# Antibody substitutions at a charged site on a SnoaL-like protein

The site on this bacterial SnoaL-like domain-containing protein posed a problem of mixed chemistry. Acidic loops lay beside basic side chains and nonpolar patches, so an antibody Fv had to cover the surface while accommodating charges of both signs. All structures and outcomes here came from computed predictions of the interface, not from measurement.

Target sequence: MTPPEQADPPRSRFDGLTPAEASRFAGRWLPAWTGNDPKRLAAFYTEDAFYADPAVPQGIQGQAVLLDYFAKLLGRFPDWVWTQTRATPLDGGFLNHWRADIPVRDRVVVANGVCTVQLRDGLIARNEVFFDRTELVAELTRK

Starting antibody: VH: QVQLKQSDAELVKPGASVKISCKASGYSSNTYSIHWVKQKPEQGLDWIGYIDFNNGKAKYNEKFKDKVTLTADKSSSTASMHLNSLTSEDSAVYFCKRRFFHLEYWGQGTTLTVSS VL: DILMTQSHKFMSTSVGDRVSITCKASQDIYFFLAWYQQKPGRSPKVLIYSASNRNTGVPDRFTGSGSGTDFTLTISNVQSEDLTDYFCQQTVGYPTTFGVGTKLELK

Co-folded model of the target and the binder:
């Protein structure tokens, strides 16, 4: 996937992104989480990006390490879908409010949460995912 | 259009210090960084570091950490590189550059000549 | 630091030819590699990003390939304006590092 051909990035009120700007960024970025394409997803991150989610709360530093993590993660959930429901401006980026539809065997777990998205050079320099995993873990371990 | 305009060529003596500037125009976001690259004739390119315009923090190549100080002035959209204790090894063309996704915007280069 | 090696400092070719310029990384950089063109007295220009993606406005005759440690920039149907310098850059981590370049010359 190739980023849009733009010479002038959108203005933000707090040096972050307006909701419209965040929607345009998310429209390019979130589809990269679906279809087990870790190369495409990792290309949205800076060389020294920090990433965390509830499965790796201590975080991951560096684009190459993140590529390896995404390869495992997307291989496990190749068909999940991430949709932005709202964006809240933050200094240097936005808080992404999201819905995830996560197929697990014969059911779909719906999760809602947020993640920080802090940008540098149009790429993600910091990304911290937060959501309650209780339902997902219960479904993954259901017998 | 995004443009980076660098300060004029410098001829300086060994031991002196110099400031090379890079003014960005045509781009209003503060979520960008300015990277600096050194090019000596026929020796290729060395990445010096970057300065983040959003938070004012720099990241340096360890090789240049004691030679270079990077700063940013948001109000004038100007990044500056200060080189200290100049020697002939510092003679080079210095570029600033900015990135947006895969798009790169380079300054025209500033030639620094360190000569007695 | 990751060393980027371009084994040929000079390569001779003719207009209309196909030429391949190589770049080798000292460790796995996956696909995090860019190719640059630089004309004398000018700033570098990105031709290829992420090993194989052409930048906007770059002619189809420029093709990037490879992954891991071995990368190639191929120029098909070489034009006179292509007779200049090319170098690679790893973009996987800091400090980001460059190959010393390959100068493409008229045979």

Numbering runs sequentially along each chain. Antibody residues are labelled heavy or light, and unlabelled residues belong to the target. Each candidate was compared with the parent sequence, the best design up to that point.

## Heavy Thr31 to Tyr

Heavy Thr31, in CDR-H1, rested against Gly92 and formed a backbone-to-backbone hydrogen bond with Asp121. For predicted binding, its substitution by Tyr was neutral, and the parent sequence was retained.

The tyrosine kept both interactions, packed against Asp15 and hydrogen-bonded to the backbones of Asp15, Gly16 and Gly92. Heavy Arg99 also lay near the like-charged Arg120. The added bonds may merely have replaced bonds to water.

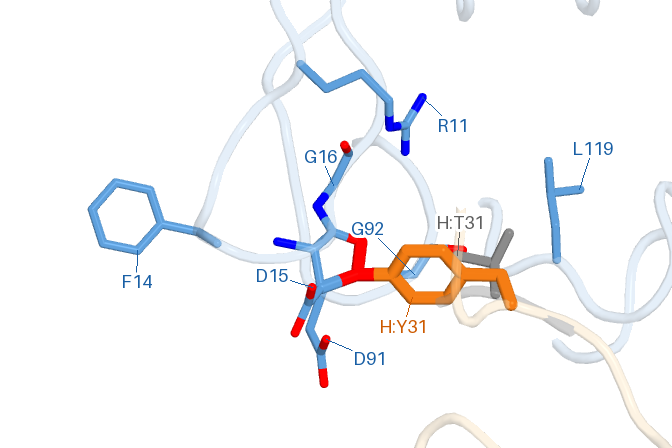
Heavy Thr31 to Tyr beside Asp15, Gly16 and Gly92, with the old side chain gray, the new one orange and target residues blue. The close-ups each come from a single predicted structure, whose polar contacts are dashed; the text counts only contacts that most of the models share.

## Light Gly93 to Leu

Light Gly93, in CDR-L3, only grazed Glu47. With Leu in its place, recognition of the target was predicted to deteriorate sharply.

No reliable binding mode was found, and the candidate was dropped. The loop may have needed glycine's backbone freedom or lacked room for a branched side chain.

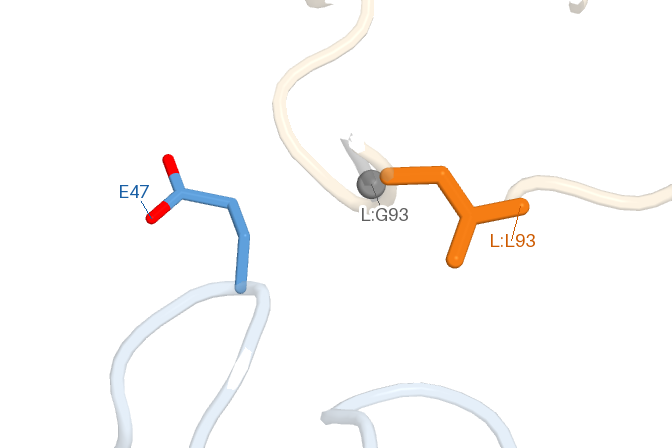
Light Gly93 to Leu near Glu47, superimposed on the parent's pose.

## Light Tyr94 to Phe

Light Tyr94, in CDR-L3, lay against Glu47 and Asp48 and hydrogen-bonded to Glu47. After substitution by Phe, the antibody showed a gain in predicted affinity, and this candidate became the parent sequence.

The ring still covered both acidic residues, but the hydrogen bond was gone, and heavy Arg99 now lay close to Arg120. The contacts did not explain the gain, although the hydroxyl may have cost more to desolvate than its bond returned.

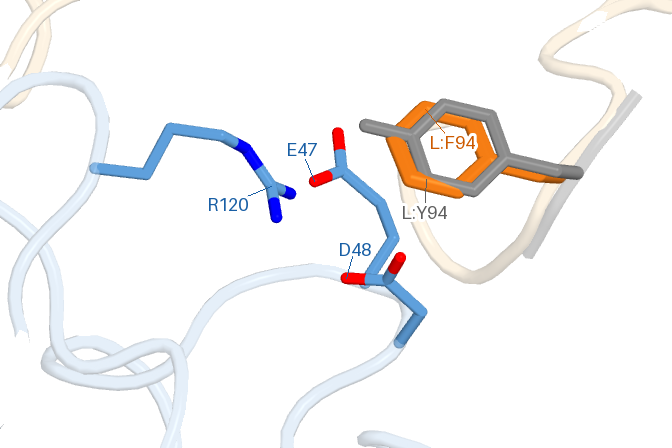
Light Tyr94 to Phe with Glu47, Asp48 and Arg120.

## Heavy Tyr50 to Ser and light Phe32 to Asn

Heavy Tyr50, in CDR-H2, hydrogen-bonded to Asp48 and Arg120 and leaned on the latter. Light Phe32, in CDR-L1, contacted helical Gln63 and Leu67. The computed outcome of substituting Ser and Asn, respectively, was a large loss of binding.

The candidate could not be placed with confidence and was discarded. The small polar residues probably left gaps where the rings had been, but their separate effects were unresolved.

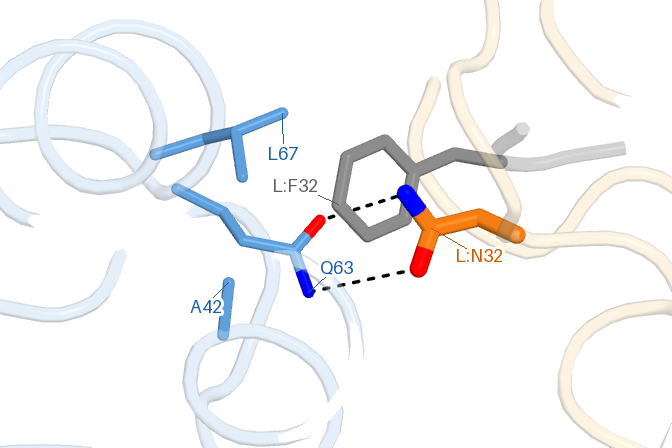
Light Phe32 to Asn with Ala42, Gln63 and Leu67.

## Heavy Ser33 to Gly and heavy Arg99 to Ile

Heavy Ser33, in CDR-H1, touched Arg120 and hydrogen-bonded to Asp121 through both side chain and backbone. Heavy Arg99, in CDR-H3, formed salt bridges with Glu47 and Asp121. When Gly and Ile, respectively, were introduced, the modelled complex was much weaker.

No dependable pose emerged, and the parent sequence stood. Together, the substitutions removed a hydroxyl and a positive charge, probably depriving the target's carboxylates of partners.

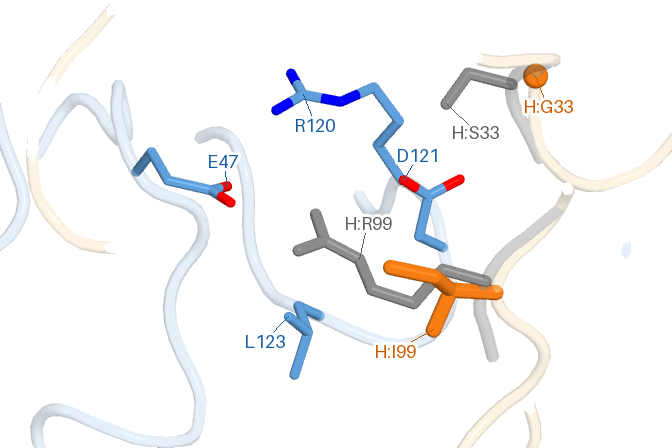
Heavy Ser33 to Gly and heavy Arg99 to Ile near Glu47, Arg120 and Asp121, superimposed on the parent's pose.

## Heavy Thr31 to Ser and light Tyr30 to Phe

Heavy Thr31 contacted Gly92 and the Asp121 backbone, while light Tyr30, in CDR-L1, covered Ala64 and Leu67 and hydrogen-bonded to Asp68. As far as predicted binding went, substituting Ser and Phe, respectively, was detrimental, and neither was kept.

The serine merely brushed the target, and the phenylalanine retained its packing without the Asp68 bond. Light Phe32 also lost contact with Leu67, and light Val92 with Ala64. Either the missing methyl or the missing hydroxyl could have loosened the fit.

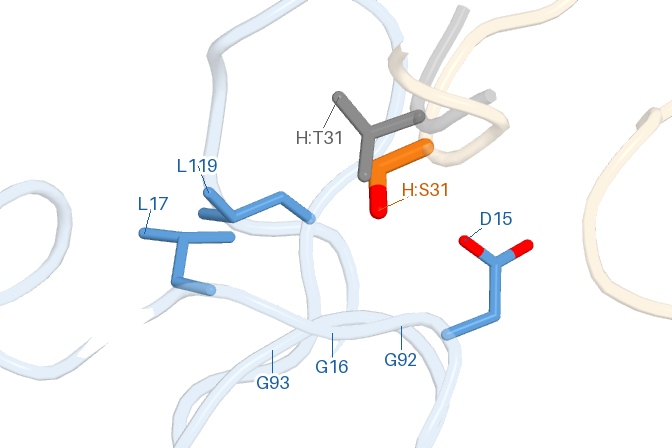
Heavy Thr31 to Ser with Asp15, Gly92 and Leu119.

## Heavy Arg99 to Tyr

Heavy Arg99 bridged Glu47 and Asp121 despite the nearby positive charge of Arg120. Once it was replaced by Tyr, recognition was expected to deteriorate severely.

The candidate lacked a credible pose and was set aside. This single substitution suggested that the two carboxylates needed a cation between them, which neither tyrosine nor the earlier isoleucine could supply.

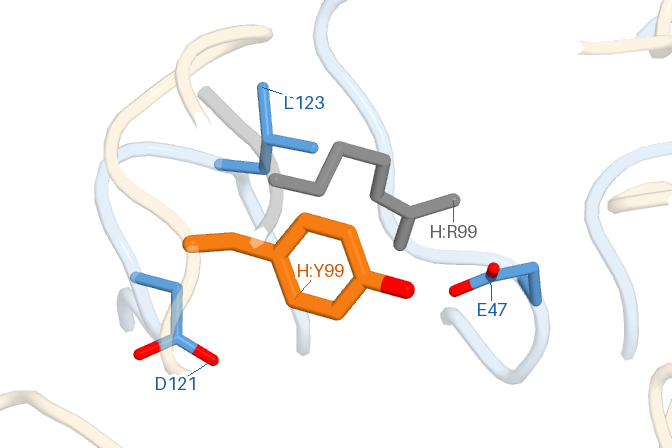
Heavy Arg99 to Tyr with Glu47, Asp121 and Leu123.

## Heavy Tyr27 to Thr

Heavy Tyr27, in CDR-H1, made no persistent contact with the target. After substitution by Thr, predicted affinity was about level with that of the parent sequence, which was retained.

The threonine likewise stayed clear of the target, so this position probably contributed little to the interface.

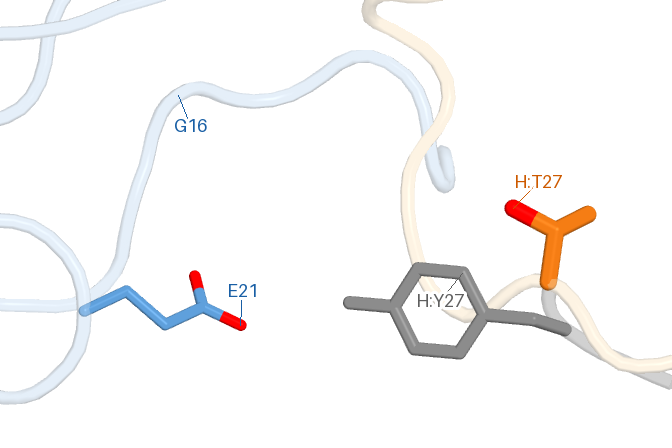
Heavy Tyr27 to Thr, shown with Gly16 and Glu21.

## Heavy Tyr32 to Lys and light Phe31 to Val

Heavy Tyr32, in CDR-H1, scarcely reached Asp121, while light Phe31, in CDR-L1, packed against Lys39 and Leu67. Substituting Lys and Val, respectively, resulted in a large predicted loss of binding, and the candidate was dropped.

The lysine found no steady partner, and the valine reached only Lys39. The antibody shifted, gaining CDR-H3 contacts with Thr2 and Glu5 but losing the backbone bond from heavy Ser33 to Asp121. Either lost ring may have helped hold the original orientation.

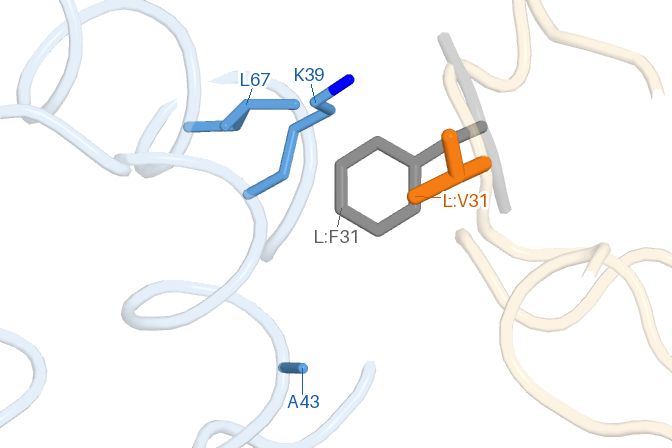
Light Phe31 to Val with Lys39, Ala43 and Leu67.

## Light Thr91 to His

Light Thr91, in CDR-L3, made only glancing contact with Glu47 and Gln63. When His was introduced, the modelled complex was essentially no different, and the parent sequence stood.

The histidine skimmed the same residues, suggesting room for a larger side chain but no useful partner for this one.

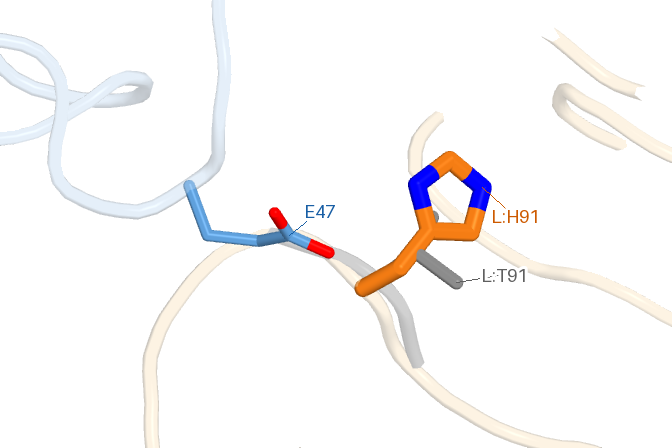
Light Thr91 to His near Glu47.

## Heavy Tyr32 to Asn and light Phe94 to Ala

Heavy Tyr32 lay at the fringe of Asp121, and light Phe94 covered Glu47 and Asp48. For predicted binding, substituting Asn and Ala, respectively, was strongly detrimental, and neither was adopted.

The asparagine just grazed Phe14, and the alanine had no lasting contact. The pose moved, separating heavy Asn30 from Asp15 and breaking the backbone bonds of heavy Thr31 and heavy Ser33 to Asp121. Both candidates lacking heavy Tyr32 had shifted, so its ring may have braced CDR-H1, although it was never changed alone.

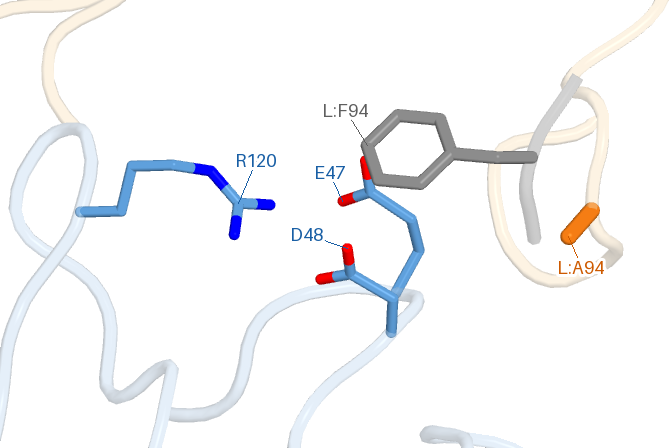
Light Phe94 to Ala with Glu47, Asp48 and Arg120.

## Heavy Ser33 to Thr

Heavy Ser33 touched Arg120 and hydrogen-bonded to Asp121. With Thr there, recognition was predicted to continue largely unaltered, and the parent sequence was kept.

The threonine preserved these interactions and added packing against Asp121, while heavy Asn30 lost its packing with Asp15 and light Val92 with Ala64. The retained hydroxyl probably explained the tolerance.

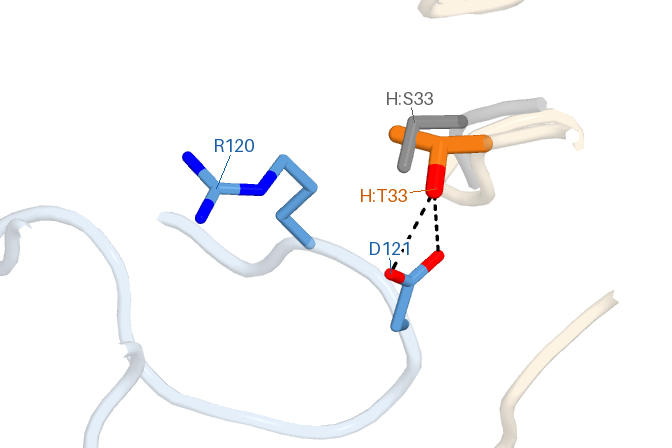
Heavy Ser33 to Thr with Arg120 and Asp121.

## Light Phe32 to Leu

Light Phe32 spanned Gln63 and Leu67. After substitution by Leu, the antibody showed a large loss in predicted affinity relative to the parent sequence and was not carried forward.

The leucine contacted only Gln63. That change alone was a thin explanation for so large an effect, and the position may have required the flat shape of a ring beyond simple hydrophobicity.

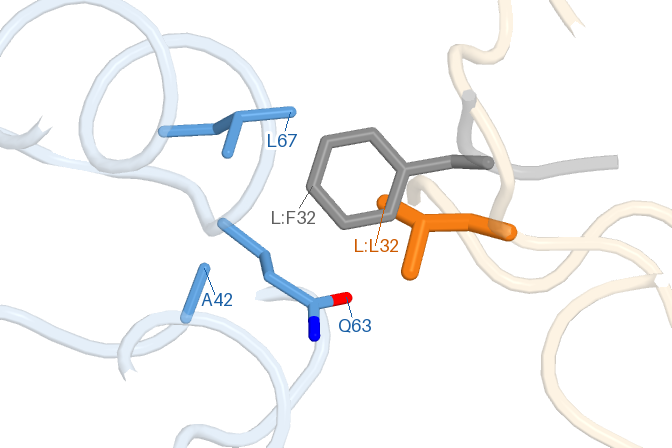
Light Phe32 to Leu with Ala42, Gln63 and Leu67.

## Heavy Ser33 to Ile and heavy Phe100 to Ser

Heavy Ser33 offered its hydroxyl to Asp121, and heavy Phe100, in CDR-H3, lay over Gly122. The computed outcome of substituting Ile and Ser, respectively, was a severe loss of binding.

No convincing pose was obtained, and the candidate was discarded. Isoleucine could not replace the hydroxyl's bond, and serine would cover little of Gly122; either might have been responsible.

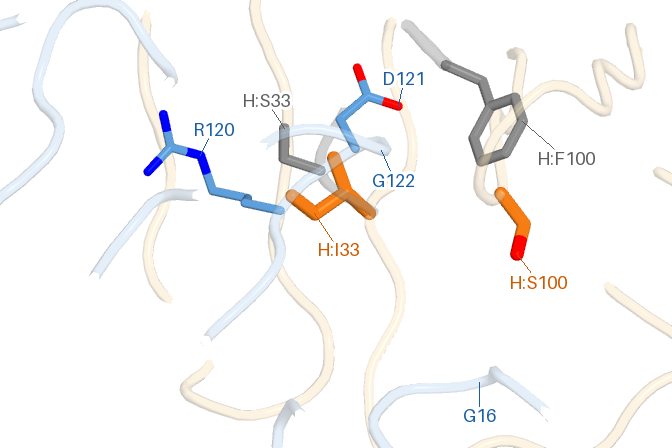
Heavy Ser33 to Ile and heavy Phe100 to Ser with Arg120, Asp121 and Gly122.

## Heavy Phe101 to Glu and light Phe32 to Tyr

Heavy Phe101, in CDR-H3, packed against Phe25, Gly122 and Leu123 and shared a backbone hydrogen bond with Asp121. Light Phe32 contacted Gln63 and Leu67. When Glu and Tyr, respectively, were introduced, the modelled complex was tighter, and this candidate became the parent sequence.

The glutamate gave up Phe25 but formed a salt bridge with Arg28 and kept the other interactions. The tyrosine packed against Gln63 alone, as leucine had, again pointing to ring shape over contact with Leu67. The backbones of light Thr91 and light Val92 gained hydrogen bonds to Gln63, although light Val92 left Ala64. The new polar interactions plausibly contributed, but neither substitution could be credited individually.

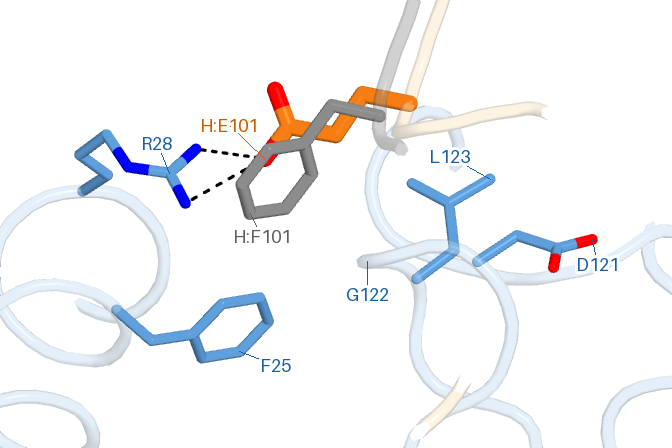
Heavy Phe101 to Glu with Phe25, Arg28, Gly122 and Leu123.

## Heavy Glu101 to Asp and light Phe31 to Ile

Heavy Glu101 paired with Arg28 and lay along Gly122 and Leu123, while light Phe31 covered Lys39 and Leu67. In terms of predicted binding, substituting Asp and Ile, respectively, was highly detrimental, so the parent sequence was retained.

The aspartate kept only the backbone bond to Asp121, the isoleucine touched only Lys39, and both light-chain backbone bonds to Gln63 disappeared. Both side chains probably lacked reach, though their shares of the loss were unknown.

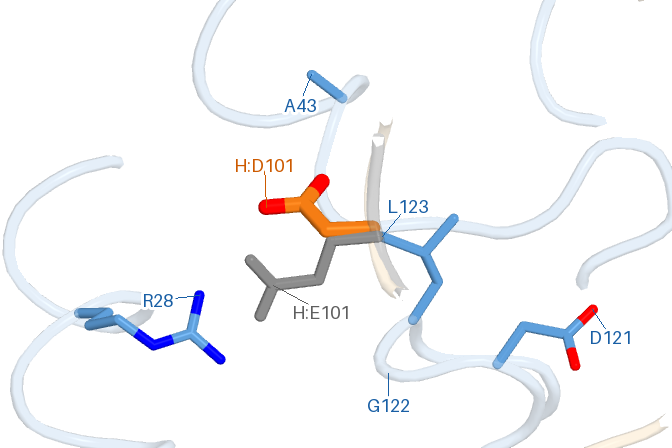
Heavy Glu101 to Asp with Arg28, Asp121, Gly122 and Leu123.

## The resulting antibody

The best design carried light Tyr94 to Phe, heavy Phe101 to Glu and light Phe32 to Tyr. Its interface was modelled with confidence, and its predicted binding far exceeded that of the starting antibody.

Final antibody: VH: QVQLKQSDAELVKPGASVKISCKASGYSSNTYSIHWVKQKPEQGLDWIGYIDFNNGKAKYNEKFKDKVTLTADKSSSTASMHLNSLTSEDSAVYFCKRRFEHLEYWGQGTTLTVSS VL: DILMTQSHKFMSTSVGDRVSITCKASQDIYFYLAWYQQKPGRSPKVLIYSASNRNTGVPDRFTGSGSGTDFTLTISNVQSEDLTDYFCQQTVGFPTTFGVGTKLELK

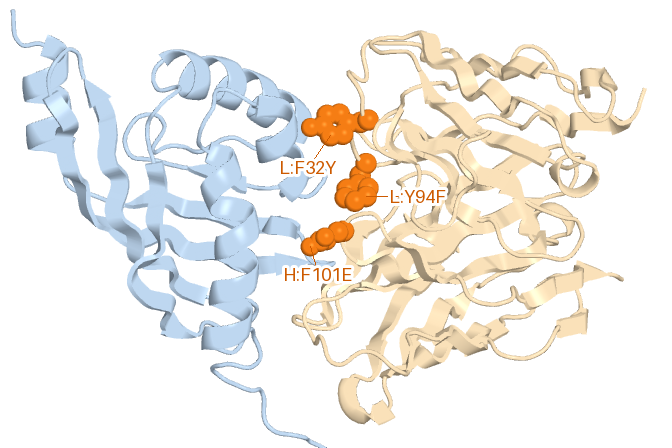
The whole final complex, with the target pale blue, the antibody pale orange and side chains differing from the start as orange spheres.

## What the predictions favored

The interface centred on Asp121, held by the backbones of heavy Thr31, heavy Ser33 and heavy Glu101 and by the side chains of heavy Ser33, heavy His35 and heavy Arg99. The predictions favored arginine at heavy 99, bridging to Glu47, and a small hydroxyl-bearing residue at heavy 33. At heavy 101, the favored design used glutamate, long enough to reach Arg28. Heavy Lys59 and heavy Lys74 added salt bridges to Asp48 and Asp15, respectively, but were never varied.

Around these charges, the predictions favored rings: light Tyr30, light Phe31 and light Tyr32 against the helices, light Phe94 over Glu47 and Asp48, heavy Tyr50 against Arg120, and heavy Phe100 over Gly122. Several of these preferences rested only on paired substitutions. Heavy 27, heavy 31 and light 91 each tolerated a change without benefit. The changes to avoid were removing the charge at heavy 99, placing a bulky residue at light 93, and exchanging interface rings for smaller aliphatic or polar side chains that gained no partner.